Interviewer: One arginine stands out on a helix of our target, an archaeal PqqD family protein. Here are the sequences.

Target: MRKKLYLTREEIMKLKPIHGRDVTWRKYPSGEVLVLKRDQGLKYKIAKKLLGDDVEPYRKYVLDEVGSLVWELCDGENTISDILRKISRKLDIEESKIEQYLLTYLRKLERKGLIEVK

Starting minibinder: EEEEESVSFYDATKNFLKKQLKKMEKEMKKADKKERERQEKIYKILLKELNEEEGEEDDDDDNLGGDDWSAFSELLQ

Where does that arginine fit in?

Designer: It is target R107, which meets four residues of the binder's first helix. Every structure and binding effect we discuss is computed, not measured. Each mutant is compared with the parent sequence, the best design so far.

Interviewer: What does the binder swap Y10→Q do?

Designer: Y10 rests on target R107 and hydrogen-bonds to it through its own backbone. The predicted effect is positive, so this becomes the parent sequence. Glutamine keeps those contacts and adds hydrogen bonds to the target's R107 backbone and E110. Those may help, as may shedding the bulky ring.

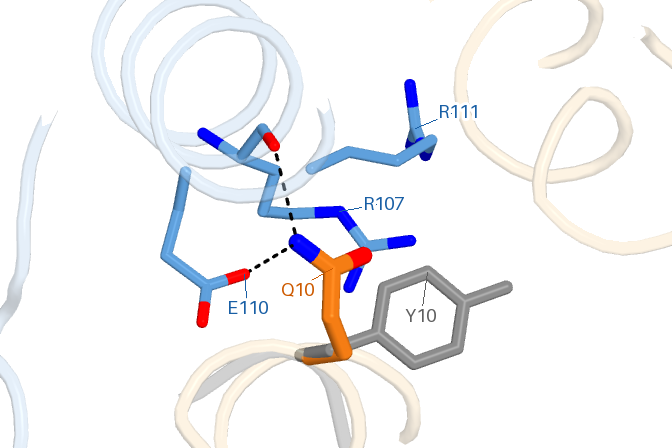
Y10→Q beside target R107, E110 and R111, with the old side chain gray, the new one orange and the target blue. These views use one predicted model apiece and draw its polar contacts as dashes; some don't hold up in repeat predictions, and the text doesn't count them.

Interviewer: And V7→K with Q10→L?

Designer: V7 touches target L5, and Q10 makes the bonds just described. The predicted effect is neutral, so the parent sequence stays. Lysine finds no steady partner, while leucine keeps the backbone bond and lies against target R107 and R111. Glutamine's extra bonds seem replaceable.

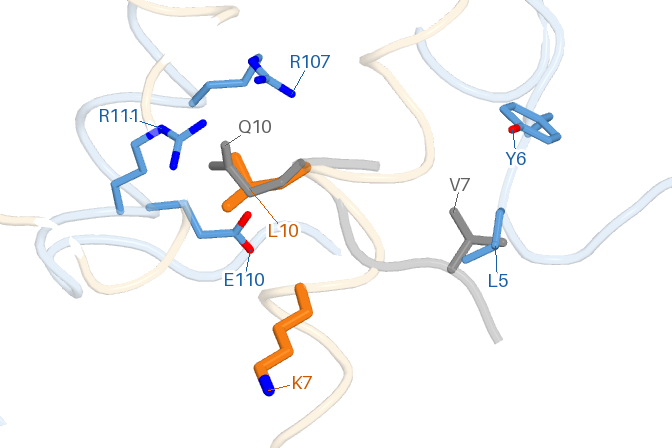
Q10→L and V7→K with target L5, Y6, R107, E110 and R111.

Interviewer: What about L46→A plus L50→K?

Designer: In the second helix, L46 contacts target Q100, Y101 and T104, while L50 grazes R107. Here the predicted effect is strongly negative. No reliable binding arrangement emerges, and either swap could be responsible.

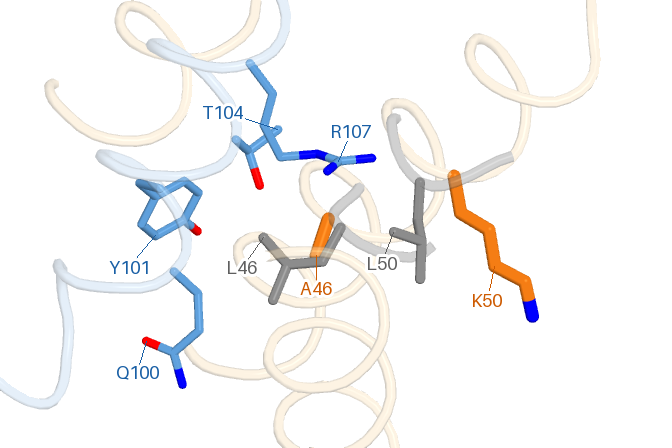
L46→A and L50→K with target Q100, Y101, T104 and R107.

Interviewer: Suppose we combine F16→V and W69→R.

Designer: F16 covers target R9, I12, E99 and L103. W69, in the third helix, lies against target D64, V66, V70, I87, Y101, L102 and Y105. The pair has a large negative predicted effect. Valine reaches only R9 and arginine only D64, so two largely hydrophobic patches probably lose their cover.

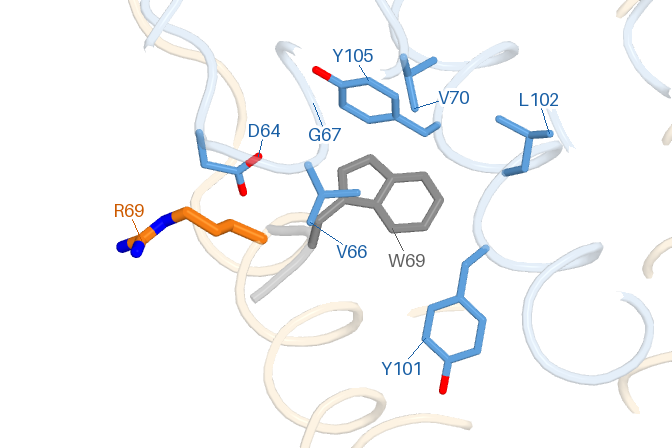
W69→R with target D64, V66, V70, Y101, L102 and Y105.

Interviewer: How do E49→M and N63→F fare?

Designer: E49 touches target T104 and forms salt bridges with R107 and R111, while binder loop residue N63 has no stable contact. The predicted effect is negative. Methionine settles against target Y101 and T104, and phenylalanine just brushes K60 and V62. The lost charge pairing is a plausible cause.

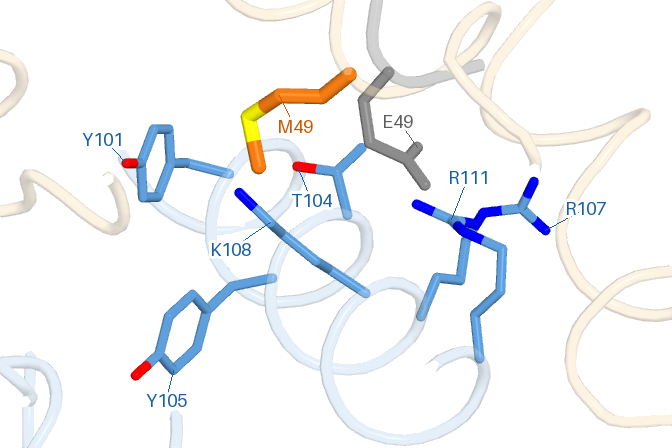
E49→M with target Y101, T104, R107 and R111.

Interviewer: What happens with A12→H and L50→E?

Designer: Binder A12 sits against target L7, and L50 is at the fringe of R107. Their predicted effect is strongly negative. The complex has no dependable model, so contacts cannot say which swap matters.

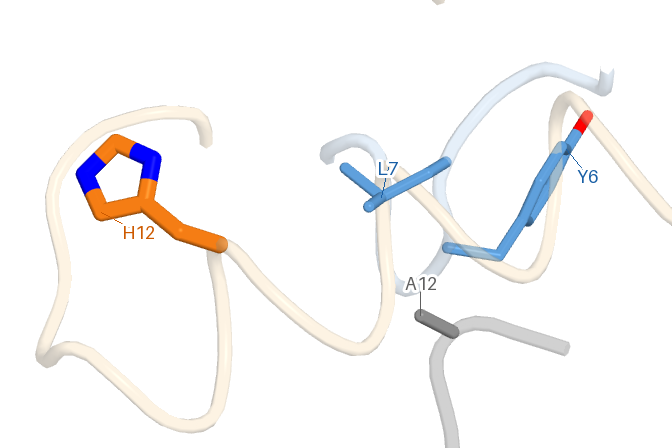
A12→H near target Y6 and L7, with the mutant laid onto the earlier design's pose.

Interviewer: And A12→S alone?

Designer: Alanine's one partner is target L7. The predicted effect is neutral, and the swap is not kept. Serine hydrogen-bonds to that leucine's backbone and also touches target I12, so a small polar group apparently fits without advantage.

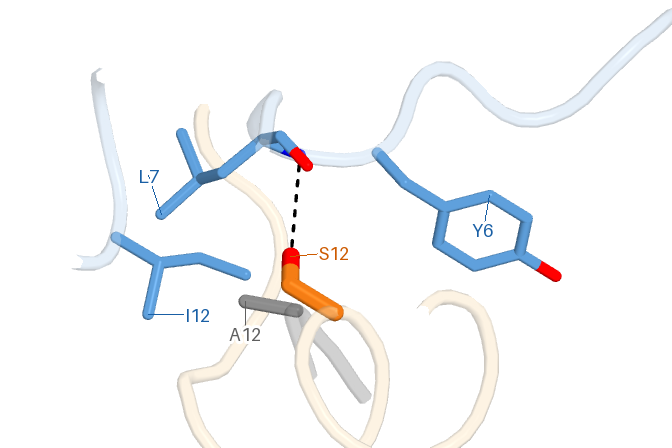
A12→S with target Y6, L7 and I12.

Interviewer: What does E49→I do?

Designer: It replaces the glutamate bridging target R107 and R111, and the predicted effect is negative. Like methionine, isoleucine contacts target Y101 and T104 instead. Both results suggest that hydrophobic contact cannot make up for the charge.

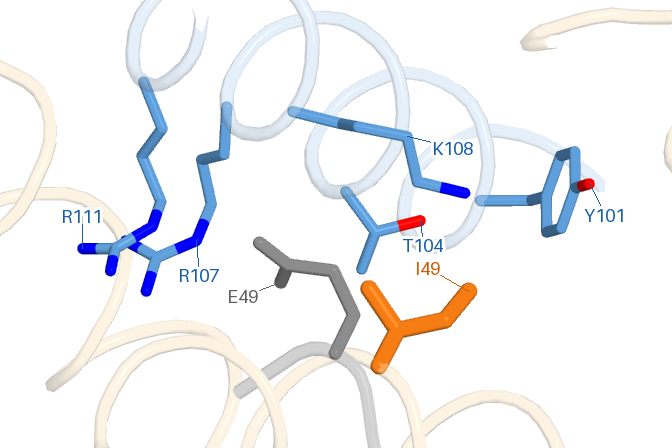
E49→I with target Y101, T104, R107 and R111.

Interviewer: How about F72→R in the third helix?

Designer: F72 leans on target I98 and Y101. This swap has a negative predicted effect. Arginine keeps Y101, loses I98 and brings positive charge near target K108. Both the lost packing and repulsion may contribute.

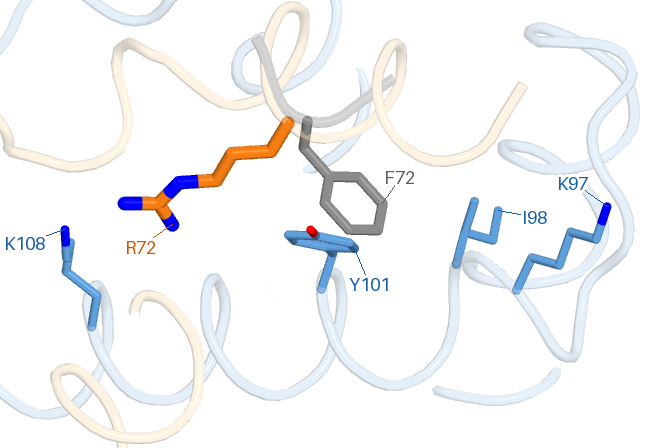
F72→R with target K97, I98, Y101 and K108.

Interviewer: Back in the first helix, what about L17→F?

Designer: L17 nestles among target Q100, L103, T104 and R107. The predicted effect is large and negative. Phenylalanine keeps all but Q100, yet distant contacts vanish, including binder D68's bond to target D64. The ring may be too bulky, shifting the whole binder.

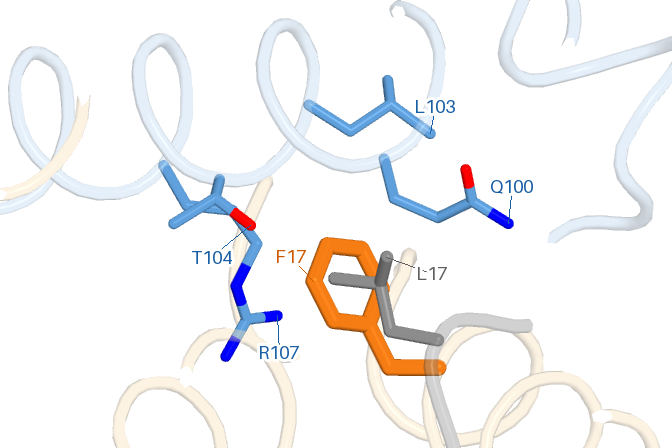
L17→F with target Q100, L103, T104 and R107.

Interviewer: And L64→A in the binder's long loop?

Designer: L64 reaches target Y61, K108, L109 and K112. Trimming it gives a negative predicted effect. Alanine only skims target V62, and binder D68 again loses its bond, so leucine probably anchors the loop.

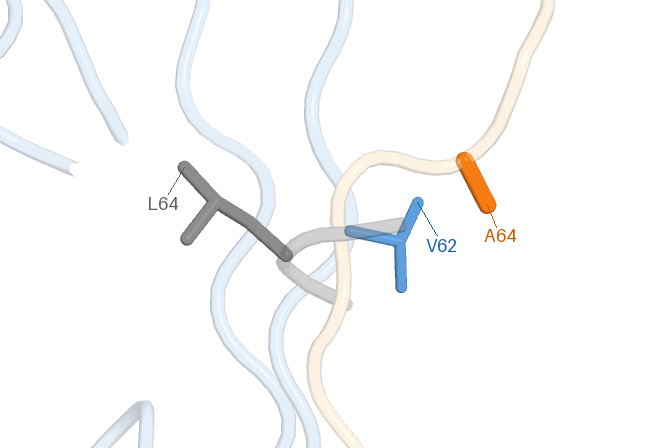
L64→A near target V62, with the old binder laid onto the new pose.

Interviewer: What comes of N15→E?

Designer: N15 touches target Y6. The predicted effect is neutral, leaving the parent sequence in place. Glutamate makes the same contact, which seems indifferent to the added charge.

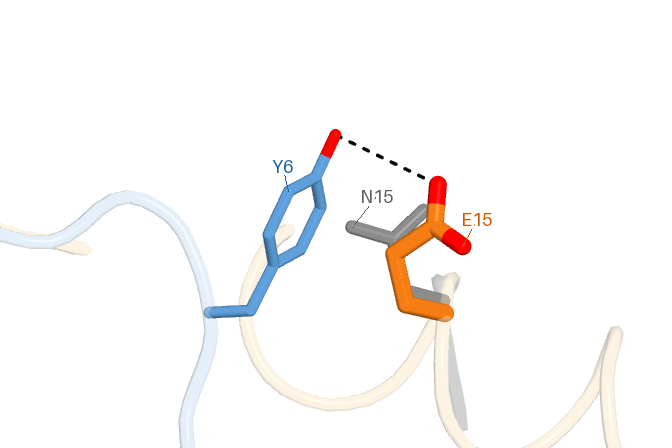
N15→E beside target Y6.

Interviewer: What about L50→K by itself?

Designer: Leucine has only that glancing contact with target R107. The predicted effect is strongly negative. Lysine holds no target residue, binder E49 loses its bridge to R107, and binder D68 and W69 lose their bonds to target D64. Leucine's own contact cannot explain this; perhaps it supports the binder's fold. Charge here could account for both earlier mutants involving L50, leaving L46→A and A12→H unresolved.

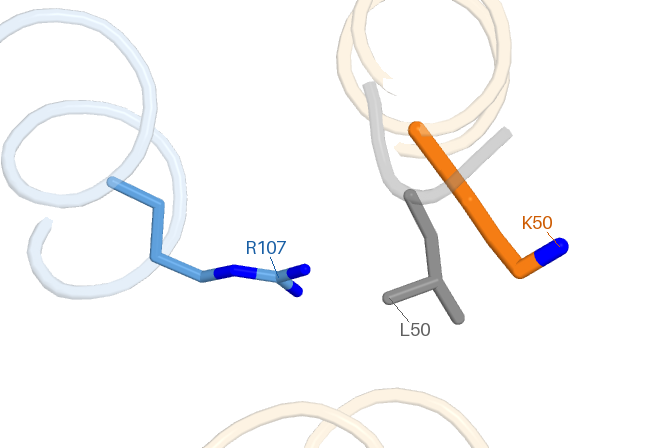
L50→K beside target R107.

Interviewer: And W69→Q?

Designer: Tryptophan spans the hydrophobic patch around target V66 and Y105, and its backbone bonds to D64. For this mutant the predicted effect is negative. Glutamine keeps no lasting contact. As with arginine, a polar side chain seems a poor substitute for the broad ring.

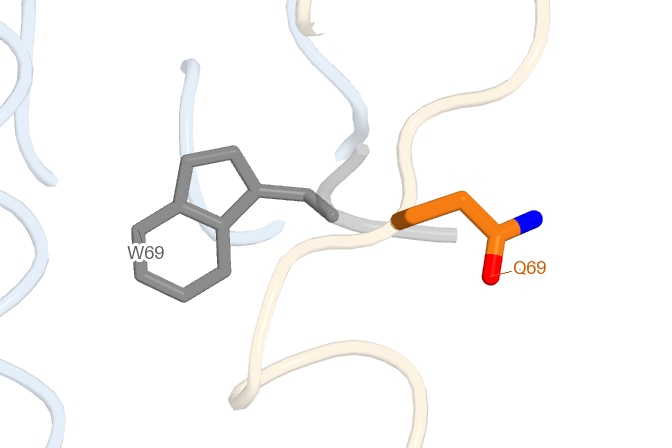
W69→Q with the old binder laid onto the new pose and no target residue close enough to draw.

Interviewer: What does F72→I do?

Designer: It replaces the ring against target I98 and Y101, with a negative predicted effect. Isoleucine, like arginine, retains only Y101. Since it is uncharged, the ring's shape and reach likely matter in themselves.

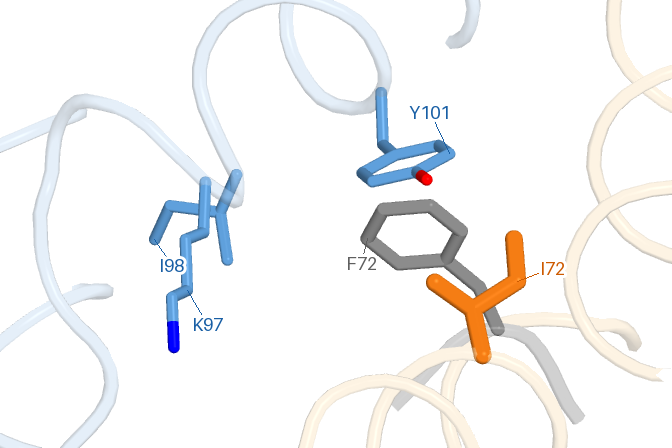
F72→I with target K97, I98 and Y101.

Interviewer: And Q20→H together with S73→L?

Designer: Q20 hydrogen-bonds to target Q100, while S73 scarcely reaches I93. The predicted effect is positive, and both swaps enter the parent sequence. Histidine rests on Q100 without the bond, and leucine meets target L91. That added hydrophobic contact may be the gain, though neither swap appears alone.

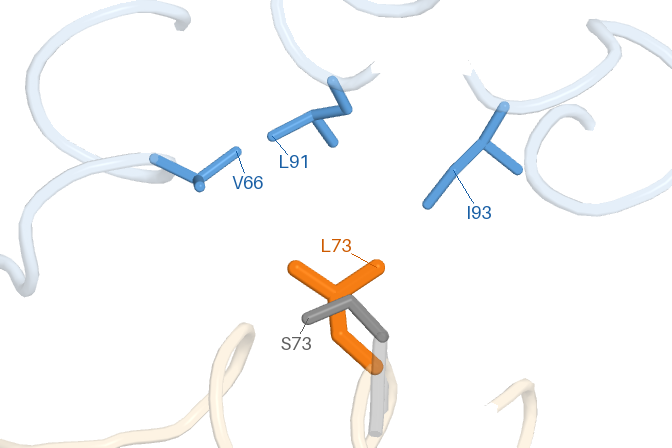
S73→L with target V66, L91 and I93.

Interviewer: Which design comes out best overall?

Designer: The one carrying Y10→Q, Q20→H and S73→L. It is predicted to be far better than the start, with a confidently modelled interface.

Final minibinder: EEEEESVSFQDATKNFLKKHLKKMEKEMKKADKKERERQEKIYKILLKELNEEEGEEDDDDDNLGGDDWSAFLELLQ

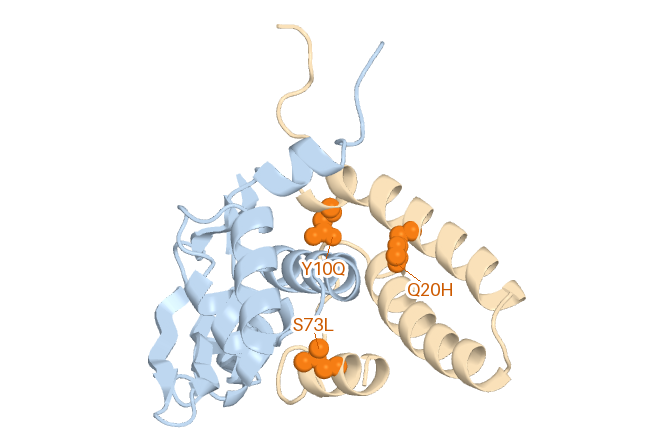
The final complex, target pale blue and binder pale orange, with side chains that differ from the start as orange spheres.

Interviewer: So what does this target want from a binder?

Designer: The predictions favor hydrophobic cover on both sides of the target helix bearing R107. On one side, binder F9, F16 and L17 carry the interface, with leucine preferred to a ring at 17. On the other, the aromatic W69 and F72 flank target Y101, L64 holds the loop, and L73 may help by reaching target L91. Between them, binder L46 rests on the helix and E49 supplies negative charge for target R107 and R111. Binder position 10 takes glutamine or apparently leucine, while 12 and 15 tolerate modest polar swaps.

The predictions argue against a hydrophobic residue at binder position 49, alanine at 64, giving up the rings at 69 or 72, and charge at 50, even though that leucine hardly meets the target.